A phenylalanine on a beta strand stands out at this site, where a sheet and its neighbouring loops offer both hydrophobic and charged side chains. The target is a Nocardia protein containing an Activator of Hsp90 ATPase homologue 1/2-like C-terminal domain.

Target sequence: MATTRIGTHINAPRSTVYRLLLDGDAVGAWMVPDGMTSEVHRFEPVEGGSFSITITYDASTDAGDTDLQHDAYFGTFRSLVPDEQVVEVLEFVTVRPEMTGAQSVTFTLTDVDGGTLLDVLHEGVPPGLGLADNEGTWQIALTKLASLAERGTID

Starting minibinder, 92 residues: SLSKEEREKLLQELAELVTKEYLAFRERNPDFFASAKTEKELDEMIEFVGLALIFSKYETDPKFSPVVREIKANPAIYQQAMERLKRLVKQN

Predicted starting complex, target first:
């Protein structure tokens, strides 16, 4: 199992970023690869609360023909530390052995000059996800998150 | 394009295979499955898990890929697939 770690600076307070990590509508908007649509079926942002999410190709794009156009995952919020940390545990709903297994994602928020440093640690990355592809997918998602957080600060 | 008879046979066989996989997945994930408290939540759980299992294996399976493509493209066939799966899962 592999690990991806990525960080980004967000020009918004930790409280704004924390709220967007735990807002189901926001997660559906920012935590989605380009060219895909996210559907949030359950999102209970409390410790022990569950989530379940489906990612599919967006029909409005030039989507390639892929056998993985429908990804489903579910999980729970293992730990919630207000404005500091969100720990999620999750797995894909699949029979494919290269995609099975428990994963964890740790979001850590730190005050820095001019905003928030967000650190994402993704552990238990299934071998069916490429490390470079996973890192790229996270960078796209974090760019969207930063945009949402920074728009809220301006308003 | 599948005939009505071919489609119904493949839908039933697919539902039987996916039900076995669903039950195995449920056994490994008891807390997630216990979170479905109502009949509506159980139906949603069966659709969420069942559809994901269908696409994780059977979309590229030469026997089932034609009916999986119909499930993706046609809401009525999707409903038939989900109703068969709900019936089989609830029997277990």
């Amino acid at each position: 199992m592999a690990t991806t770690r990525i960080g980004t600076h967000i020009n918004a307070p930790r409280s704004t970023v924390y709220r967007l990590l735990l807002d189901g509508d926001a997660v559906g908007a920012w935590m989605v690869p380009d060219g895909m649509t996210s559907e949030v079926h359950r999102f209970e942002p409390v410790e022990g609360g569950s989530f379940s999410i489906t990612i599919t190709y967006d029909a409005s794009t030039d989507a390639g023909d892929t056998d993985l156009q429908h990804d489903a995952y579910f999980g729970t919020f293992r730990s919630l530390v207000p404005d500091e940390q969100v720990v999620e545990v999750l797995e894909f709903v699949t029979v494919r052995p290269e995609m099975t297994g428990a994963q964890s994602v740790t979001f850590t928020l730190t005050d820095v000059d001019g905003g928030t440093l967000l650190d994402v640690l993704h552990e238990g990355v299934p071998p069916g996800l490429g490390l470079a592809d996973n890192e790229g997918t996270w960078q796209i998602a974090l760019t969207k998150l930063a945009s949402l957080a920074e728009r809220g600060t301006i308003d | 394009s599948l005939s009505k008879e071919e489609r119904e046979k493949l839908l039933q066989e697919l539902a039987e295979l996916v039900t076995k996989e669903y039950l195995a997945f449920r056994e490994r994930n008891p807390d997630f499955f216990a979170s479905a408290k109502t009949e509506k939540e159980l139906d949603e759980m069966i659709e969420f898990v069942g559809l994901a299992l269908i696409f994780s294996k059977y979309e590229t399976d030469p026997k089932f890929s034609p009916v999986v493509r119909e499930i993706k493209a046609n809401p009525a066939i999707y409903q038939q697939a989900m109703e068969r799966l709900k019936r089989l899962v609830k029997q277990n």

All structures and outcomes here are computed, so treat them as plausible predictions that no measurement has verified. Each substitution is made in the binder, on the running best, which is initially the starting design.

## Design 1: E41K

Binder E41, in helix 3, grazes target R42. Does E41K improve predicted binding over the running best?

Prediction: No, binding declines. Lysine also grazes R42, and binder F48 loses contact with target F74. A positive charge near the arginine may be unfavourable.

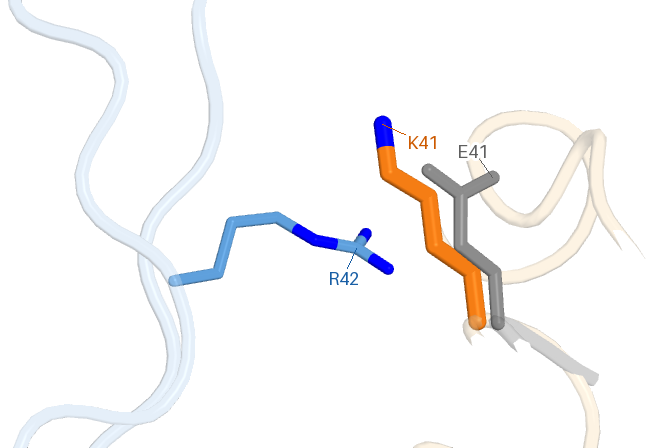
E41K beside target R42, with the old side chain gray, the new one orange and the target blue. The close-ups each come from a single predicted structure, whose polar contacts are dashed; the text goes by what most predictions agree on, which may be fewer bonds.

## Design 2: F55N

Binder F55, in helix 3, rests against target H70. Is modelled binding stronger or weaker with F55N?

Prediction: Weaker. Asparagine makes no lasting target contact, although binder S35 gains a hydrogen bond to target S50. The small amide probably cannot cover the histidine as a ring does.

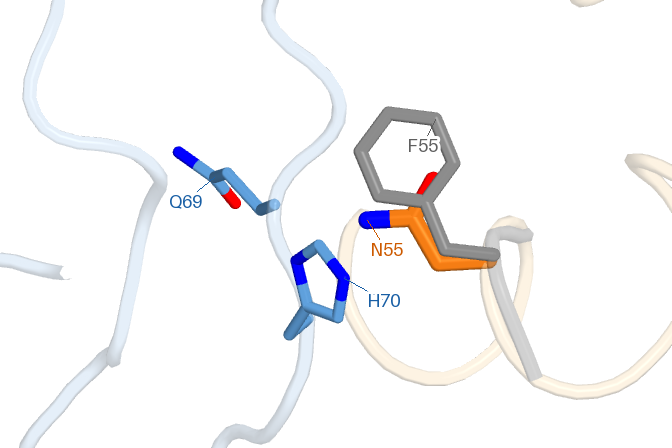
F55N with target Q69 and H70.

## Design 3: F48L

Binder F48, in helix 3, nestles among target H41, S52, I53, A72, F74 and V93. What is F48L expected to do to binding?

Prediction: It weakens binding greatly. The binder can no longer be placed reliably. Leucine is hydrophobic too, suggesting that the ring's size and flatness matter.

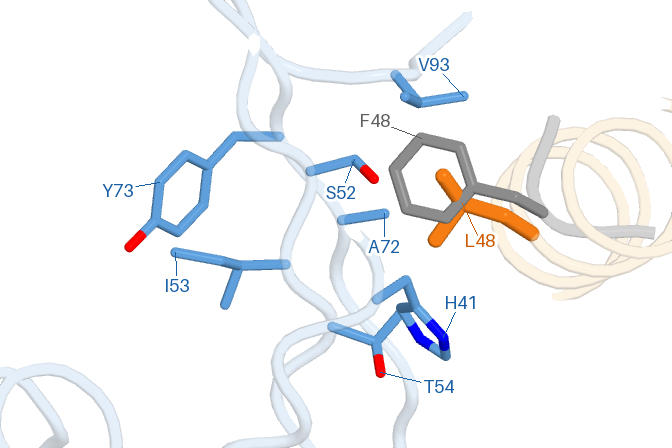
F48L among target residues including H41, S52, I53, A72 and V93.

## Design 4: F32K

Binder F32, in helix 2, lies against target S52 and F74. Would F32K make predicted binding worse or better?

Prediction: Worse. Lysine touches target F74 and G75 but leaves S52, and binder S35 loses its hydrogen bond to target R42. Binder F25 and N29 gain contacts with target E91, and binder F33 with target F74, apparently too little to replace the lost interactions.

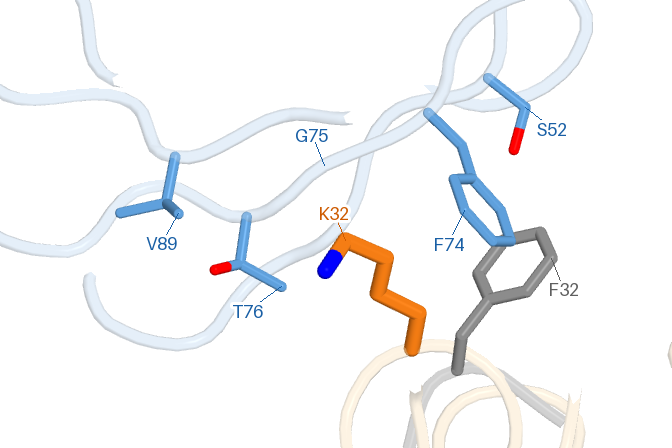
F32K with target S52, F74, G75, T76 and V89.

## Design 5: V49F

Binder V49, in helix 3, touches target V93. Does V49F enhance computed affinity over the running best?

Prediction: Yes, enhanced, and V49F is carried forward. The ring keeps V93 and reaches target F74, probably filling space that valine leaves open. Binder F32 and S35 also engage target S50. The gain comes despite binder S56 losing its hydrogen bond to the target V95 backbone and binder E59 nearing the like-charged target D67.

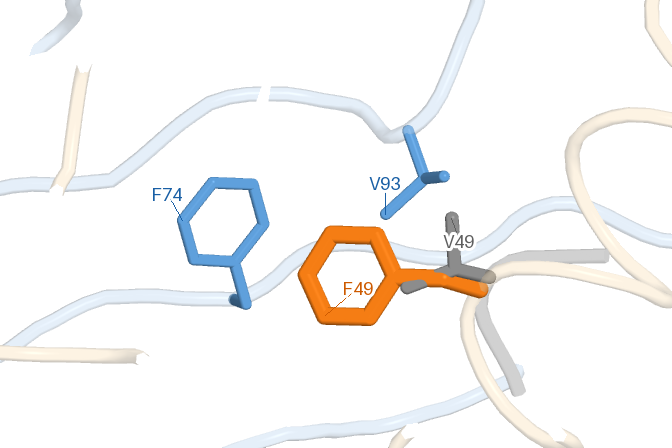
V49F with target F74 and V93.

## Design 6: F25H

Binder F25, in helix 1, leans on target F74 and V93. How is predicted binding affected by F25H?

Prediction: Negatively. Histidine keeps F74 but loses V93, and binder S56 slips off target T94. The smaller, more polar ring seems less able to span this hydrophobic patch.

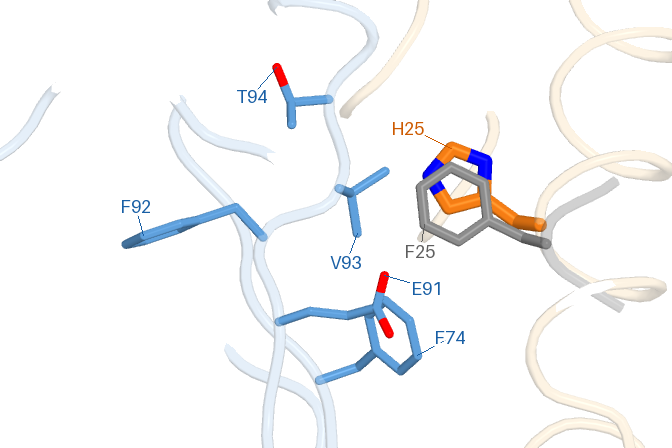
F25H with target F74, E91, F92, V93 and T94.

## Design 7: E21R

Binder E21, in helix 1, sits against target V95. Compared with the running best, does E21R improve modelled binding?

Prediction: No, binding declines sharply. No dependable bound arrangement emerges. The reversed charge or added length may be responsible, but the V95 contact alone does not explain so large a loss.

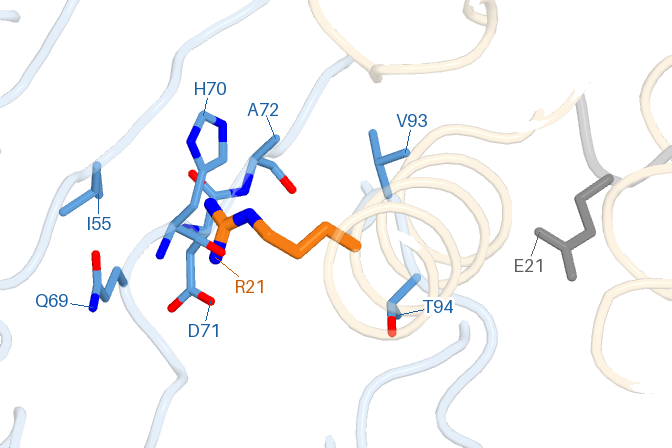
E21R laid onto the earlier design's pose, with target residues including H70, D71, V93 and T94.

## Design 8: F48I

In the running best, binder F48 contacts target H41, S52, I53, T54, A72 and V93. Pick the word for predicted binding with F48I: stronger or weaker?

Prediction: Much weaker. As with leucine, the binder's placement becomes uncertain. Branched aliphatic side chains appear unable to replace a broad ring against these strands.

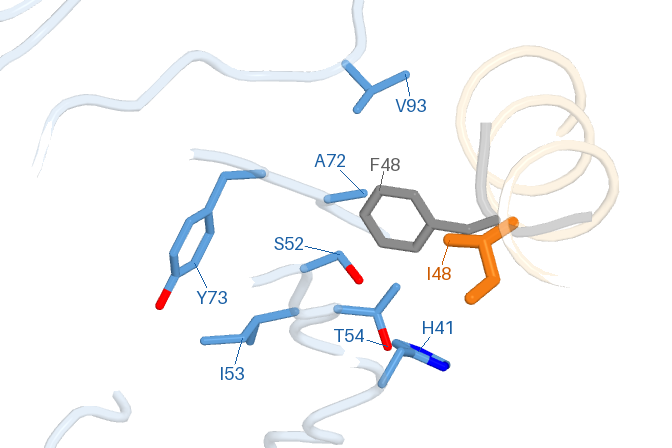
F48I laid onto the earlier design's pose, with target residues including H41, S52, T54 and A72.

## Design 9: M45I

Binder M45, in helix 3, has no consistent target contact. What does M45I do to computed binding?

Prediction: Nothing notable; binding holds steady. Isoleucine brushes target R42, and binder F25 gains contact with target E91. The position seems peripheral, and M45 stays.

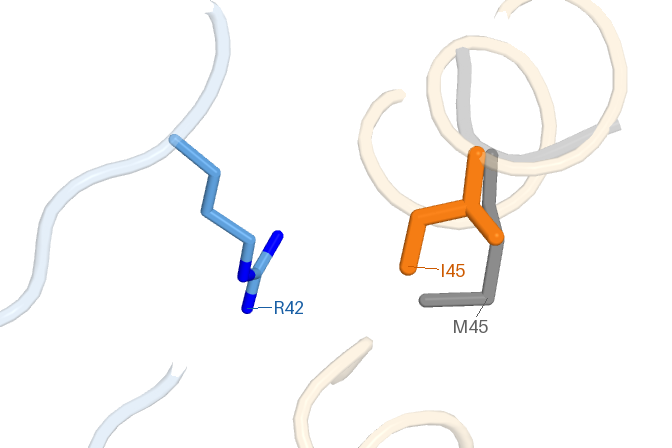
M45I with target R42.

## Design 10: F49H

Binder F49 bridges target F74 and V93. Would F49H be expected to make binding worse or better?

Prediction: Neither, so F49 stays. Histidine keeps both contacts, suggesting that a modest flat ring suffices here even when polar. Binder F25 and F32 pick up target E91 and T76 respectively, while binder E41 nears the like-charged target E44.

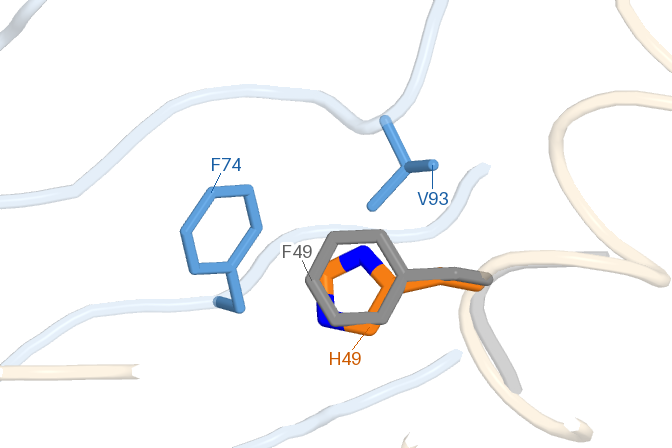
F49H with target F74 and V93.

## Design 11: F49W

Tryptophan now replaces binder F49 beside target F74 and V93. Does F49W show enhanced predicted affinity?

Prediction: No, greatly diminished. The complex has no convincing arrangement. Since phenylalanine and histidine both fit, the fused double ring is probably too bulky.

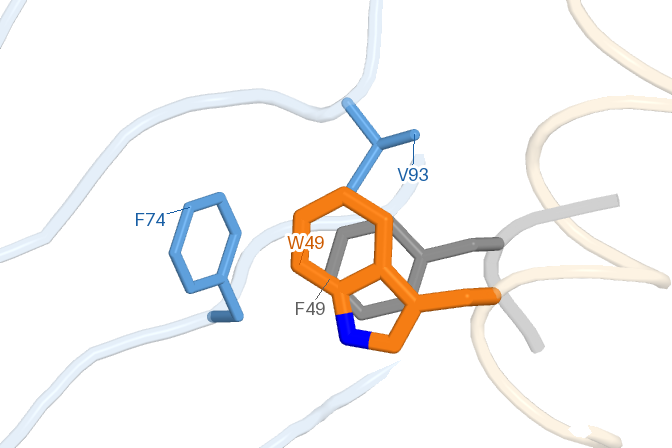
F49W with target F74 and V93.

## Design 12: R28W

Binder R28, in helix 1, just reaches target E91. How does R28W affect modelled binding?

Prediction: Negatively. Tryptophan finds no stable partner on the target. Even at the interface's edge, arginine may supply a useful attraction to the glutamate.

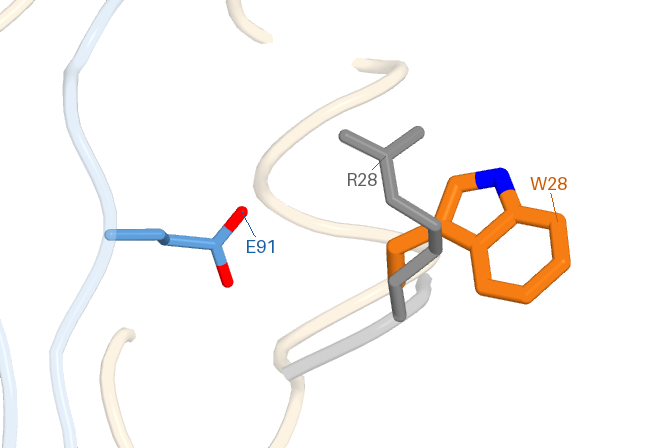
R28W with target E91.

## Design 13: K57I

Binder K57, in helix 3, lies on target V95. Does K57I improve predicted binding over the running best?

Prediction: Yes, binding improves, and K57I is carried forward. Isoleucine keeps the V95 contact and probably suits that nonpolar partner better. Binder S56 now hydrogen-bonds to target T94 and the V95 backbone, while binder E59 leaves target D67 and forms a salt bridge with target R96.

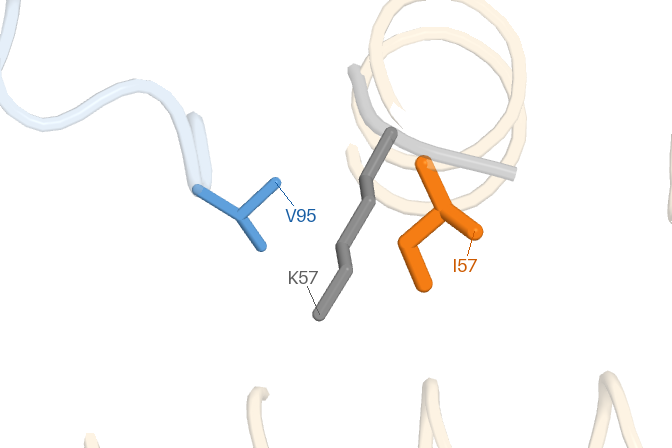
K57I with target V95.

## Design 14: F25D

Binder F25 now touches target F74, E91 and V93. Is computed binding stronger or weaker with F25D?

Prediction: Far weaker. The binder has no trustworthy position on the target. Aspartate probably sacrifices more hydrophobic contact than histidine does, and it may also repel E91.

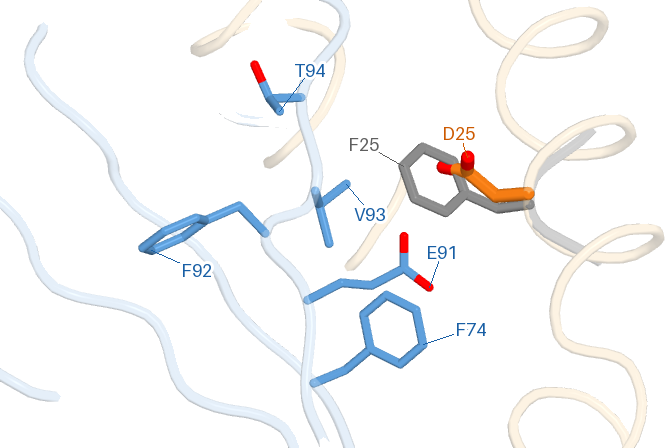
F25D laid onto the earlier design's pose, with target F74, E91, F92, V93 and T94.

## Design 15: N29I

Binder N29, in a loop, touches target F74 and hydrogen-bonds to target E91. What is N29I expected to do to binding?

Prediction: It weakens binding. Isoleucine keeps F74 but cannot make the hydrogen bond. A new salt bridge from binder R28 to target E91 apparently does not compensate.

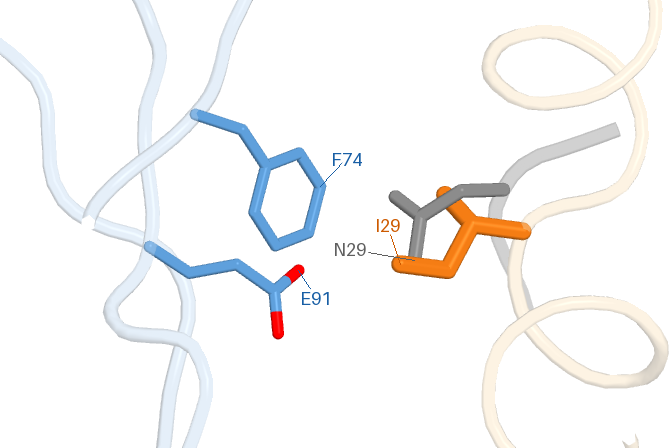
N29I with target F74 and E91.

## Design 16: L51M

Binder L51, in helix 3, presses against target H70. Would L51M make modelled binding worse or better?

Prediction: Neither, so L51 stays. Methionine only skims H70, and binder E59 approaches the like-charged target D71. Close packing at this position may matter little.

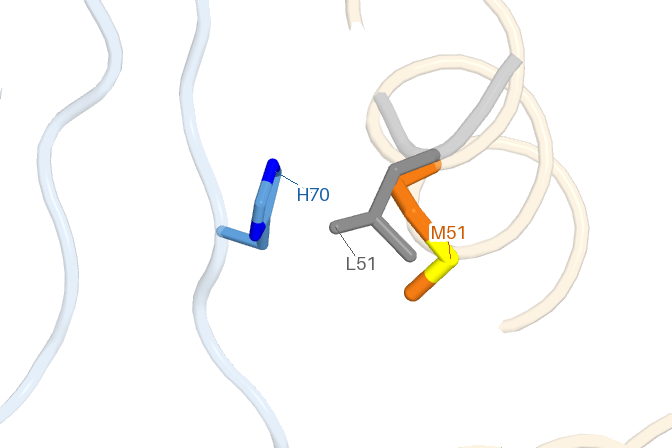
L51M with target H70.

## The overall best

The best design carries V49F+K57I. It is predicted to bind far better than the starting design, with a confidently modelled interface.

Final sequence: SLSKEEREKLLQELAELVTKEYLAFRERNPDFFASAKTEKELDEMIEFFGLALIFSIYETDPKFSPVVREIKANPAIYQQAMERLKRLVKQN

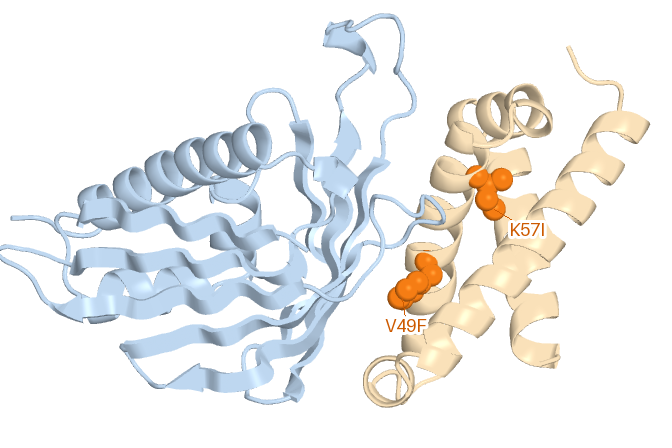
The final complex, with the target pale blue, the binder pale orange and the V49F+K57I side chains as orange spheres.

## What this target wants

The predictions favour aromatic rings gathered around target F74 and V93. Binder F48 lies across the strands, F25 and F49 each touch both residues, and F32 flanks F74. Phenylalanine is the best residue tried at binder positions 25, 32 and 48, while position 49 accepts phenylalanine or histidine. Binder F55 adds a useful ring against target H70.

Around this core, the predictions favour hydrophobic isoleucine at binder position 57, facing target V95, with binder E21 retained nearby. Target E91 is best served by the polar binder residues R28 and N29. Further modelled links join binder S35 to target R42, binder S56 to target T94 and V95, and binder E59 to target R96, though none is tested by direct substitution. Binder positions 45 and 51 tolerate the conservative changes tried.

In the binder, the predictions advise against aliphatic replacements at 48, tryptophan at 28 or 49, polar or charged replacements at 25, 32 and 55, loss of the amide at 29, and positive charge at 21 or 41.